# Editing a nanobody against a HicB family antitoxin

The target was a type II toxin-antitoxin system HicB family antitoxin from Desulfonatronum.

Target sequence: MQTLEYKNYMARVDFDARDNILVGRITEIEDMVSFHASTTEELNVAFVEAVEDYLSTCKAMGKPPSRTMSDKVTI

Starting nanobody, numbered sequentially like the target: EVQLVESGGGLVQAGGSLRLSCAASGSTSNIRIMGWYRQAPGKQRVVVASISSGGTLLYSNSVKGRFTISRDNAKNTVYLQMNSLKPEDTAVYYCWLLTRGGIDYWGQGTQVTVSS

Here is the predicted structure of the unmutated complex.
């Protein structure tokens, strides 16, 4: 399991050996955002695109984006 | 140019289910988002659910857990499975599609009426 971070969003990444692909999901938010890639280089690009897609989709739909766990914890 | 055809609306009793379909035809190679809006009488059209090519599924809070959006990529068709329907879900439901170039398209709408 690997984790990625972009614009304060985090993703959990798992390897699907059945289909030989990397599968990612943005974690600690209410909305469902997933992505996939064949290589680790492609995975980072796919993650950045998924976060940007999520933010622009929220704006287009008039829905405020969910906050991450890091946004909820302020000291 | 893209055409959207909705189907599956109708009259149903509270607690029931309906499945809406929206088929996209024409120049469909650049679809970024497909989804559903609804407009209740006297109110503004509001988002219900969307599915993006980038992996995002969004639901309005009022339908989360009851409605499920899905897509058949081979047919360029989006579906809205509506369960546990309530009278407040009564509205005209519009299919909506956004291209990667920023052009959007709307269906003609399908009436969903939920009686108590």
């Amino acid at each position: 399991m690997q984790t990625l971070e972009y614009k304060n969003y985090m993703a959990r990444v798992d390897f699907d050996a059945r289909d030989n692909i990397l599968v990612g999901r943005i974690t600690e938010i209410e909305d469902m955002v997933s992505f996939h890639a064949s290589t680790t280089e492609e995975l980072n690009v796919a993650f950045v695109e998924a976060v940007e897609d999520y933010l622009s989709t929220c704006k287009a739909m008039g829905k405020p984006p969910s906050r991450t766990m890091s946004d909820k914890v302020t000291i | 140019e893209v055409q959207l055809v909705e189907s599956g609306g109708g009259l149903v009793q509270a607690g029931g289910s309906l499945r809406l379909s929206c088929a996209a035809s024409g120049s469909t190679s650049n679809i970024r988002i497909m989804g559903w809006y609804r407009q209740a009488p006297g109110k503004q059209r509001v988002v219900v659910a969307s599915i993006s090519s980038g992996g995002t599924l969004l639901y309005s809070n009022s339908v989360k857990g009851r409605f499920t959006i899905s897509r058949d990529n081979a047919k360029n068709t989006v579906y809205l499975q509506m369960n546990s329907l309530k009278p407040e879900d009564t509205a005209v439901y519009y299919c909506w599609l956004l291209t990667r170039g920023g052009i959007d398209y709307w269906g003609q709408g399908t009436q969903v009426t939920v009686s108590s």

All structures and binding outcomes here were computed, and none was measured.

Variant 1. The edit was G54S in CDR2. The starting design had no reliable pose, so G54 had no assignable contacts. The predicted binding verdict was favorable, and this variant became the incumbent, the design to be edited next. S54 hydrogen-bonded to target E49, and its hydroxyl probably gave the loop an anchor that glycine could not.

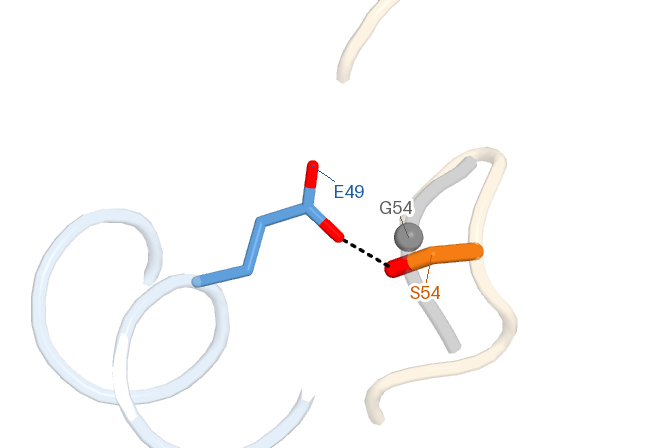
G54S near target E49, with the old binder laid onto the new pose; in close-ups the old side chain is gray, the new one orange and the target blue. Each close-up shows one of several predicted models, with close polar atoms joined by dashes; a bond that most other predictions lack is treated as absent in the text.

Variant 2. I33Y in CDR1 and L58F in CDR2 replaced residues that packed against target D53 and target V33, Y54 and T57, respectively. The edited sequence was predicted to bind far more loosely than the incumbent and was discarded. No reliable pose emerged. Either ring may have fitted poorly where an aliphatic side chain had sat.

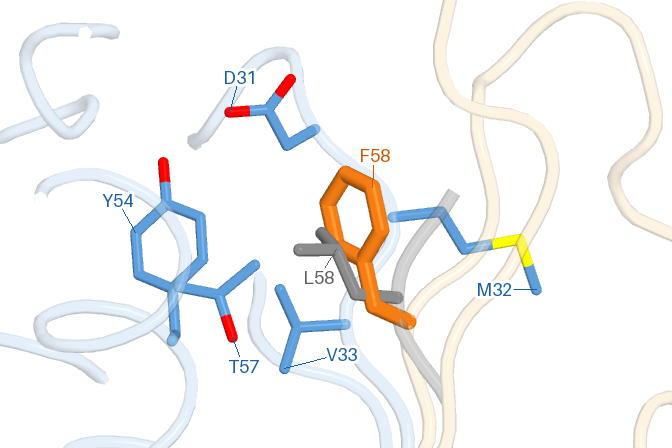
L58F with target D31, M32, V33, Y54 and T57.

Variant 3. I33E was paired with S52L in CDR2. I33 had packed against target D53, and S52 had hydrogen-bonded to it. This form was predicted to perform far worse than the incumbent and was dropped. It could not be placed with confidence, plausibly because glutamate brought a like charge toward the aspartate while leucine removed a hydrogen-bond donor.

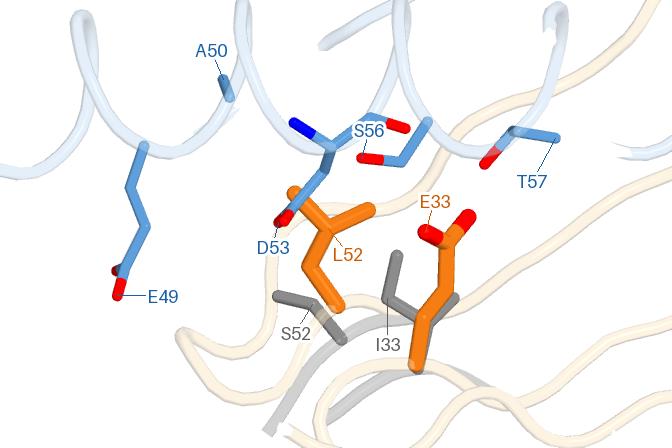
I33E and S52L laid onto the earlier pose, with target E49, A50, D53, S56 and T57.

Variant 4. S54T and T56D changed two CDR2 residues, the first hydrogen-bonded to target E49 and the second resting on target A50. The variant was a far weaker predicted binder and was set aside. Its pose was uncertain. Aspartate may have been repelled by target E49 and D53, though threonine's extra methyl could also have interfered.

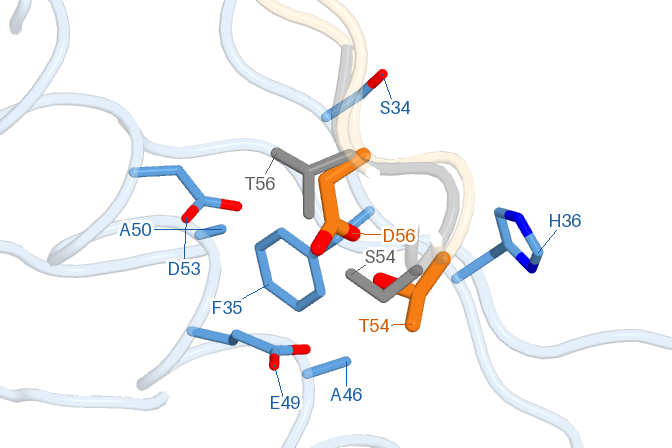
S54T and T56D laid onto the earlier pose, with target S34, F35, H36, A46, E49, A50 and D53.

Variant 5. L58Y alone replaced the leucine lying against target V33, Y54 and T57. The computed verdict was strongly unfavorable, and the incumbent stood. With no dependable pose, the cause was unclear, but this version of the binder seemed not to accommodate the ring.

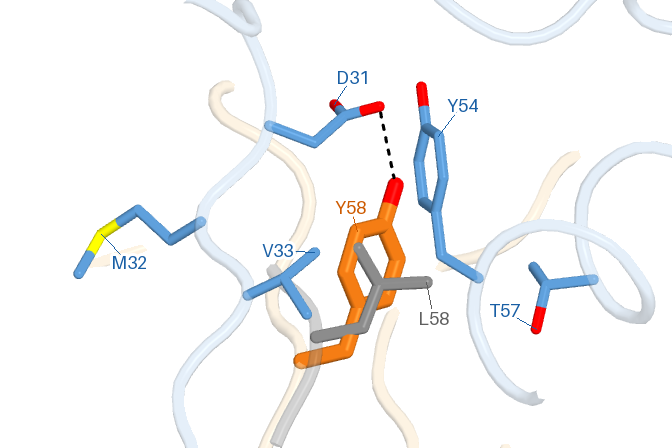
L58Y with target D31, M32, V33, Y54 and T57.

Variant 6. T28I and R32H both lay in CDR1. T28 had no steady contact, whereas R32 formed a salt bridge with target D53 and hydrogen bonds to target S56 and the E52 backbone. The new sequence was predicted to bind more tightly and became the incumbent. H32 hydrogen-bonded to target D53, and I28 still made no steady contact. Binder T56 gained packing and a hydrogen bond with target D53, while binder Y37 lost its bond to the target T57 backbone. The shorter histidine may have let CDR2 settle against the aspartate, although neither edit was tested alone.

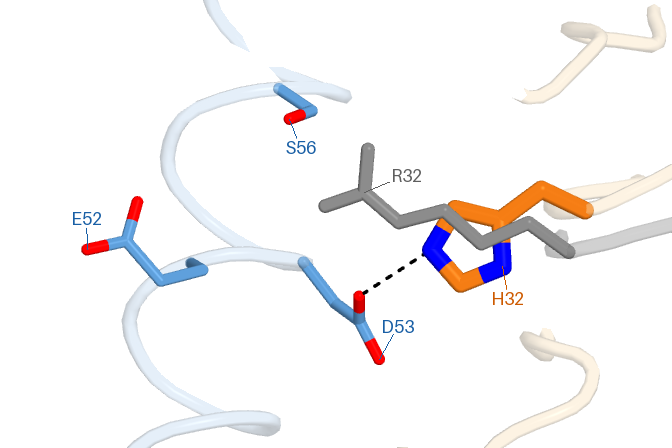
R32H with target E52, D53 and S56.

Variant 7. D104N altered a CDR3 residue that only grazed target A60. This form was predicted to outperform the incumbent and replaced it. N104 likewise just brushed that alanine, and binder L58 lost a contact with target D31. The contacts did not explain the gain, but shedding a negative charge may have helped against an acidic target surface.

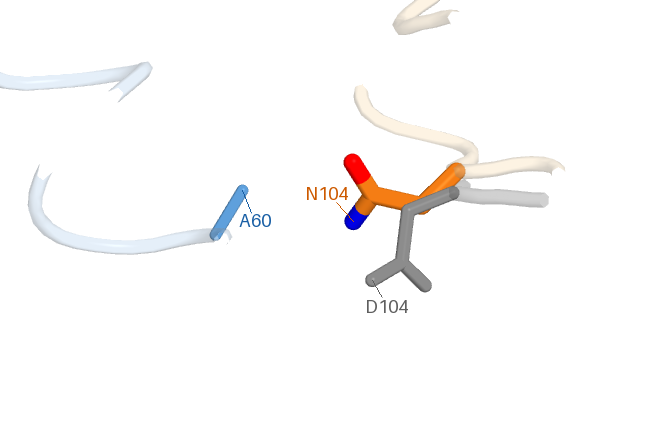
D104N with target A60.

Variant 8. The edits were S54K and T56Y. S54 now rested against target E49, while T56 packed on target A50 and D53 and hydrogen-bonded to the latter. The variant was a far weaker binder in the prediction and was rejected. No trustworthy pose remained. Although lysine offered a complementary charge, one or both side chains were probably too large to sit so close to the target helix.

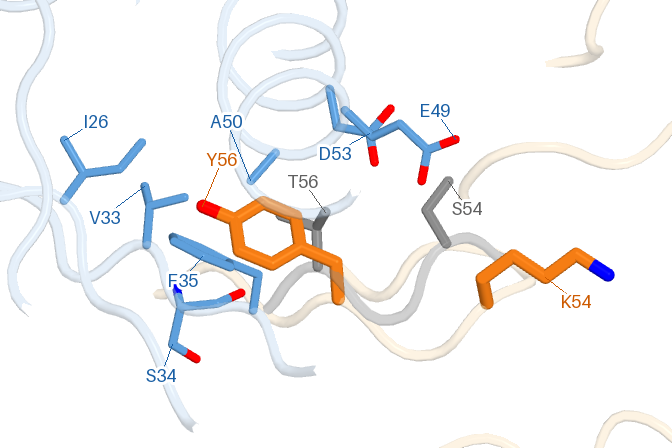
S54K and T56Y laid onto the earlier pose, with target I26, V33, S34, F35, E49, A50 and D53.

Variant 9. L58Y was combined with G102D in CDR3. L58 packed against target V33 and Y54, and G102 had no steady contact. The predicted verdict was favorable, and both edits passed into the incumbent. Y58 kept those contacts and added packing and a hydrogen bond with target D31, while D102 made no steady contact. Binder S50 gained a hydrogen bond to target T57 and binder K64 one to the target E30 backbone; binder V47 lost touch with target K63. Since L58Y had fared badly in variant 5, its effect apparently depended on context, supplied by G102D or the intervening T28I, R32H and D104N.

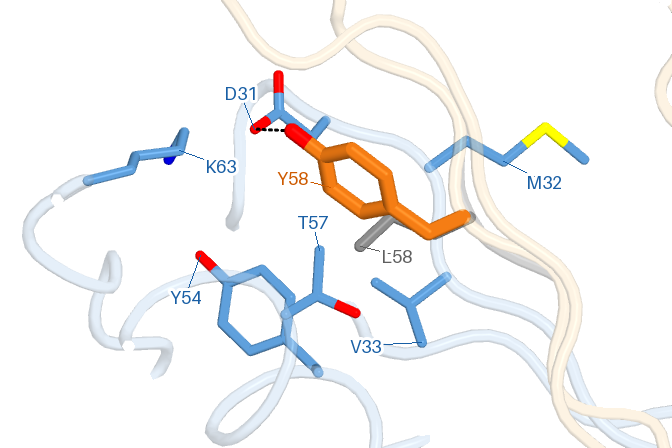
L58Y with target D31, M32, V33, Y54, T57 and K63.

Variant 10. L57F changed a CDR2 residue whose backbone hydrogen-bonded to that of target S34. The sequence was predicted to bind far more loosely and was not kept. F57 preserved that bond and packed on target M32 and S34, and the binder S54 backbone gained a bond to target H36. However, binder S50 lost its bond to target T57, and binder S52 and S54 lost their packing on target D53 and E49. The ring seemed to win contacts on the target strand at the expense of the helix.

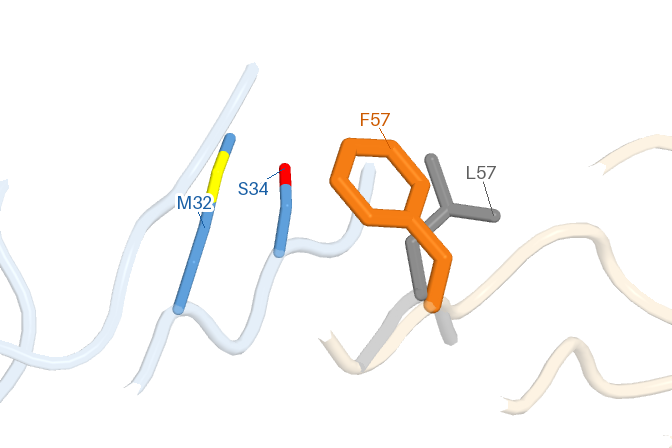
L57F with target M32 and S34.

Variant 11. L57Y was joined by Y58W. L57 made the backbone bond to target S34, while Y58 hydrogen-bonded to target D31 and packed against it, V33 and Y54. This form performed far worse than the incumbent in the prediction and was abandoned. It had no reliable pose, perhaps because two enlarged neighbors disturbed the pairing with the target strand.

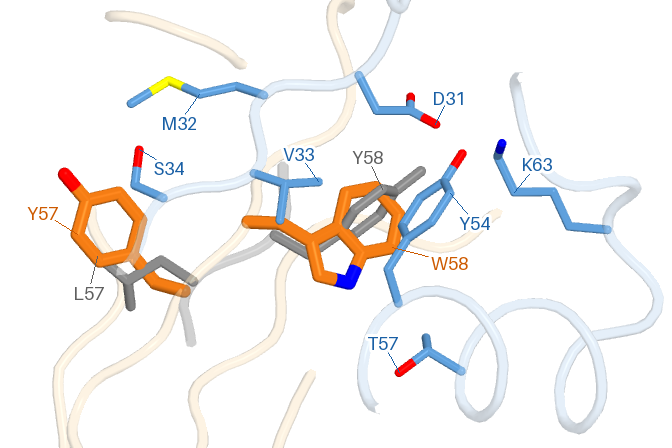
L57Y and Y58W with target D31, M32, V33, S34, Y54, T57 and K63.

Variant 12. L57M accompanied Y58W, replacing the same two residues, with their contacts to target S34, D31, V33 and Y54. The variant was a weaker predicted binder, so the incumbent remained. M57 retained the backbone bond, and W58 kept tyrosine's contacts while also reaching target T57, C58 and K63. Yet the bonds from binder S50 to target T57 and from binder K64 to target E30 disappeared. The milder loss than in variant 11 suggested that flexible methionine suited position 57 better than a ring.

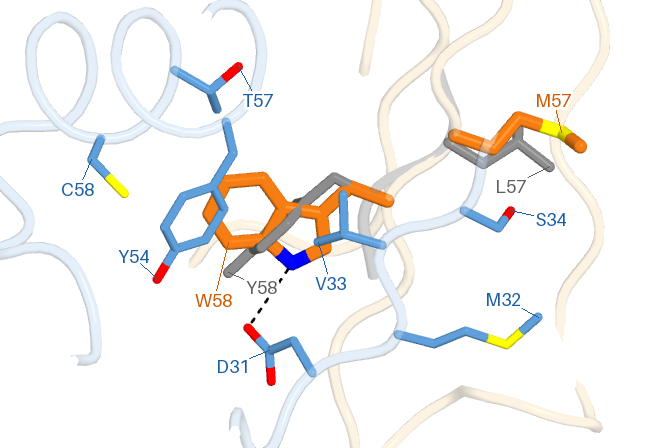
L57M and Y58W with target D31, M32, V33, S34, Y54, T57 and C58.

Variant 13. G55S and T56V lay side by side in CDR2. G55 lightly touched target S34, F35 and H36, and T56 packed on target A50 and D53, hydrogen-bonding to the aspartate. The computed verdict was strongly unfavorable, and neither edit was retained. The pose became uncertain. Valine has threonine's shape without its hydroxyl, so the missing bond was a plausible cause, though G55S may have contributed.

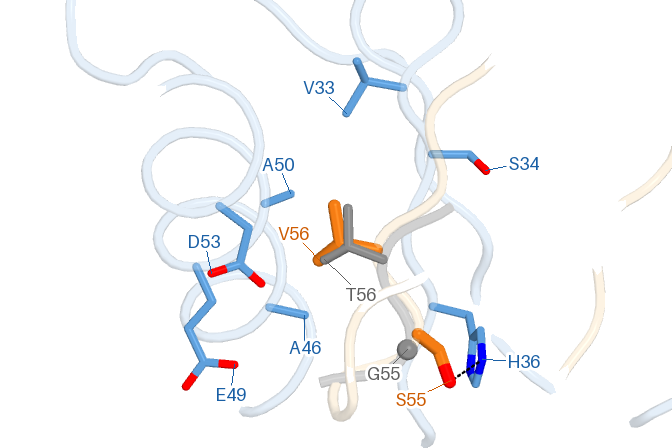
G55S and T56V with target V33, S34, H36, A46, E49, A50 and D53.

Variant 14. G55N was paired with Y59F, also in CDR2. G55 skimmed target S34, F35 and H36, while Y59 packed on target M32 and shared a backbone hydrogen bond with it. The sequence was predicted to bind about as tightly as before, and the incumbent stayed. Both new residues reproduced the old contacts, suggesting that position 55 could accept a side chain and that position 59 did not need its hydroxyl.

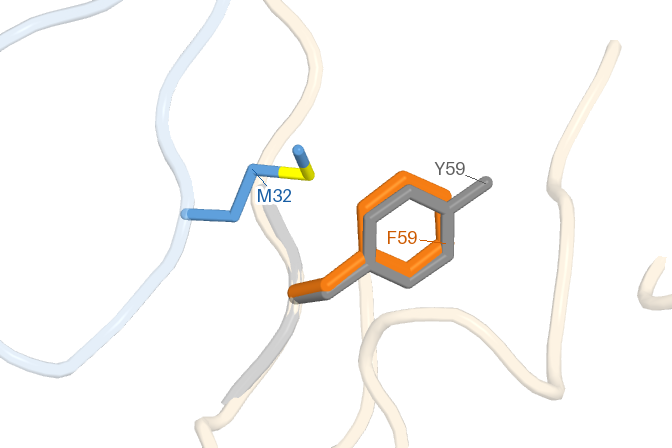
Y59F with target M32.

Variant 15. I33V and S50G shortened a CDR1 residue packed against target D53 and a CDR2 residue hydrogen-bonded to target T57. This form was predicted to perform far worse and was discarded. No dependable pose was found. Reduced packing, the lost hydroxyl or both may have loosened the hold on the helix.

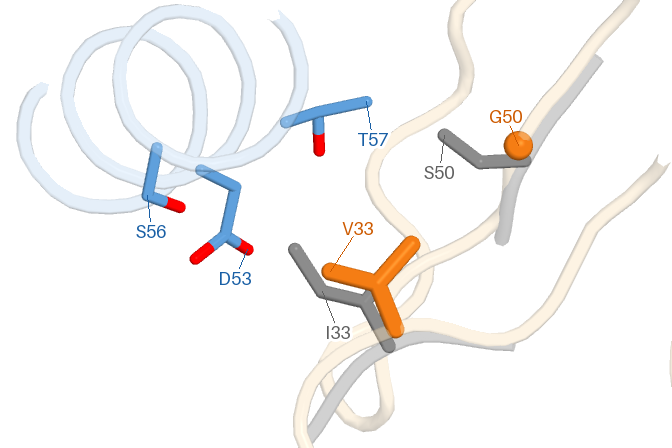
I33V and S50G with target D53, S56 and T57.

Variant 16. S52H replaced the serine that packed against and hydrogen-bonded to target D53. The variant was a far weaker predicted binder than the incumbent and was rejected. It too lacked a reliable pose. Histidine can donate a hydrogen bond, so its bulk was the likelier problem, consistent with the leucine in variant 3.

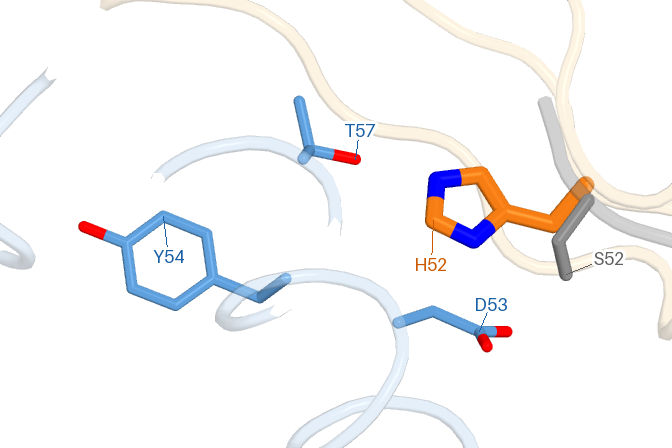
S52H with target D53, Y54 and T57.

The best design was variant 9, carrying T28I, R32H, G54S, L58Y, G102D and D104N. It was predicted to bind far better than the starting nanobody, with moderate confidence in the modelled interface.

Final sequence: EVQLVESGGGLVQAGGSLRLSCAASGSISNIHIMGWYRQAPGKQRVVVASISSSGTLYYSNSVKGRFTISRDNAKNTVYLQMNSLKPEDTAVYYCWLLTRGDINYWGQGTQVTVSS

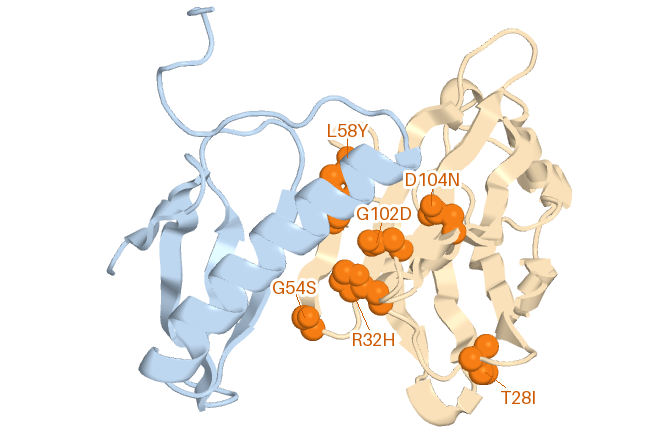
The whole final complex, with the target pale blue, the binder pale orange and side chains that differ from the start as orange spheres.

The predictions favored compact polar side chains against the target's acidic helix. Binder H32, S52 and T56 hydrogen-bonded to target D53, with binder I33 packed against it, while binder S50 bonded to target T57 and binder S54 rested on target E49. Along the target strand, they favored backbone pairing from binder positions 57 and 59, with leucine at 57 and tyrosine or phenylalanine at 59. Tyrosine at 58 reached target D31, V33 and Y54, but was favored only alongside other edits. Binder Y37, V47, W96 and W106 surrounded target M61, suggesting a need for hydrophobic side chains there, although none was varied. At the periphery, neutral asparagine was preferred to aspartate at binder position 104.

The predictions argued most directly against bulk at binder position 52 and a ring at 57. Less certainly, since these edits came in pairs, they disfavored acidic residues facing target D53, larger side chains at binder positions 54 and 56, tryptophan at 58, replacing I33, and removing the hydroxyl at 50 or 56.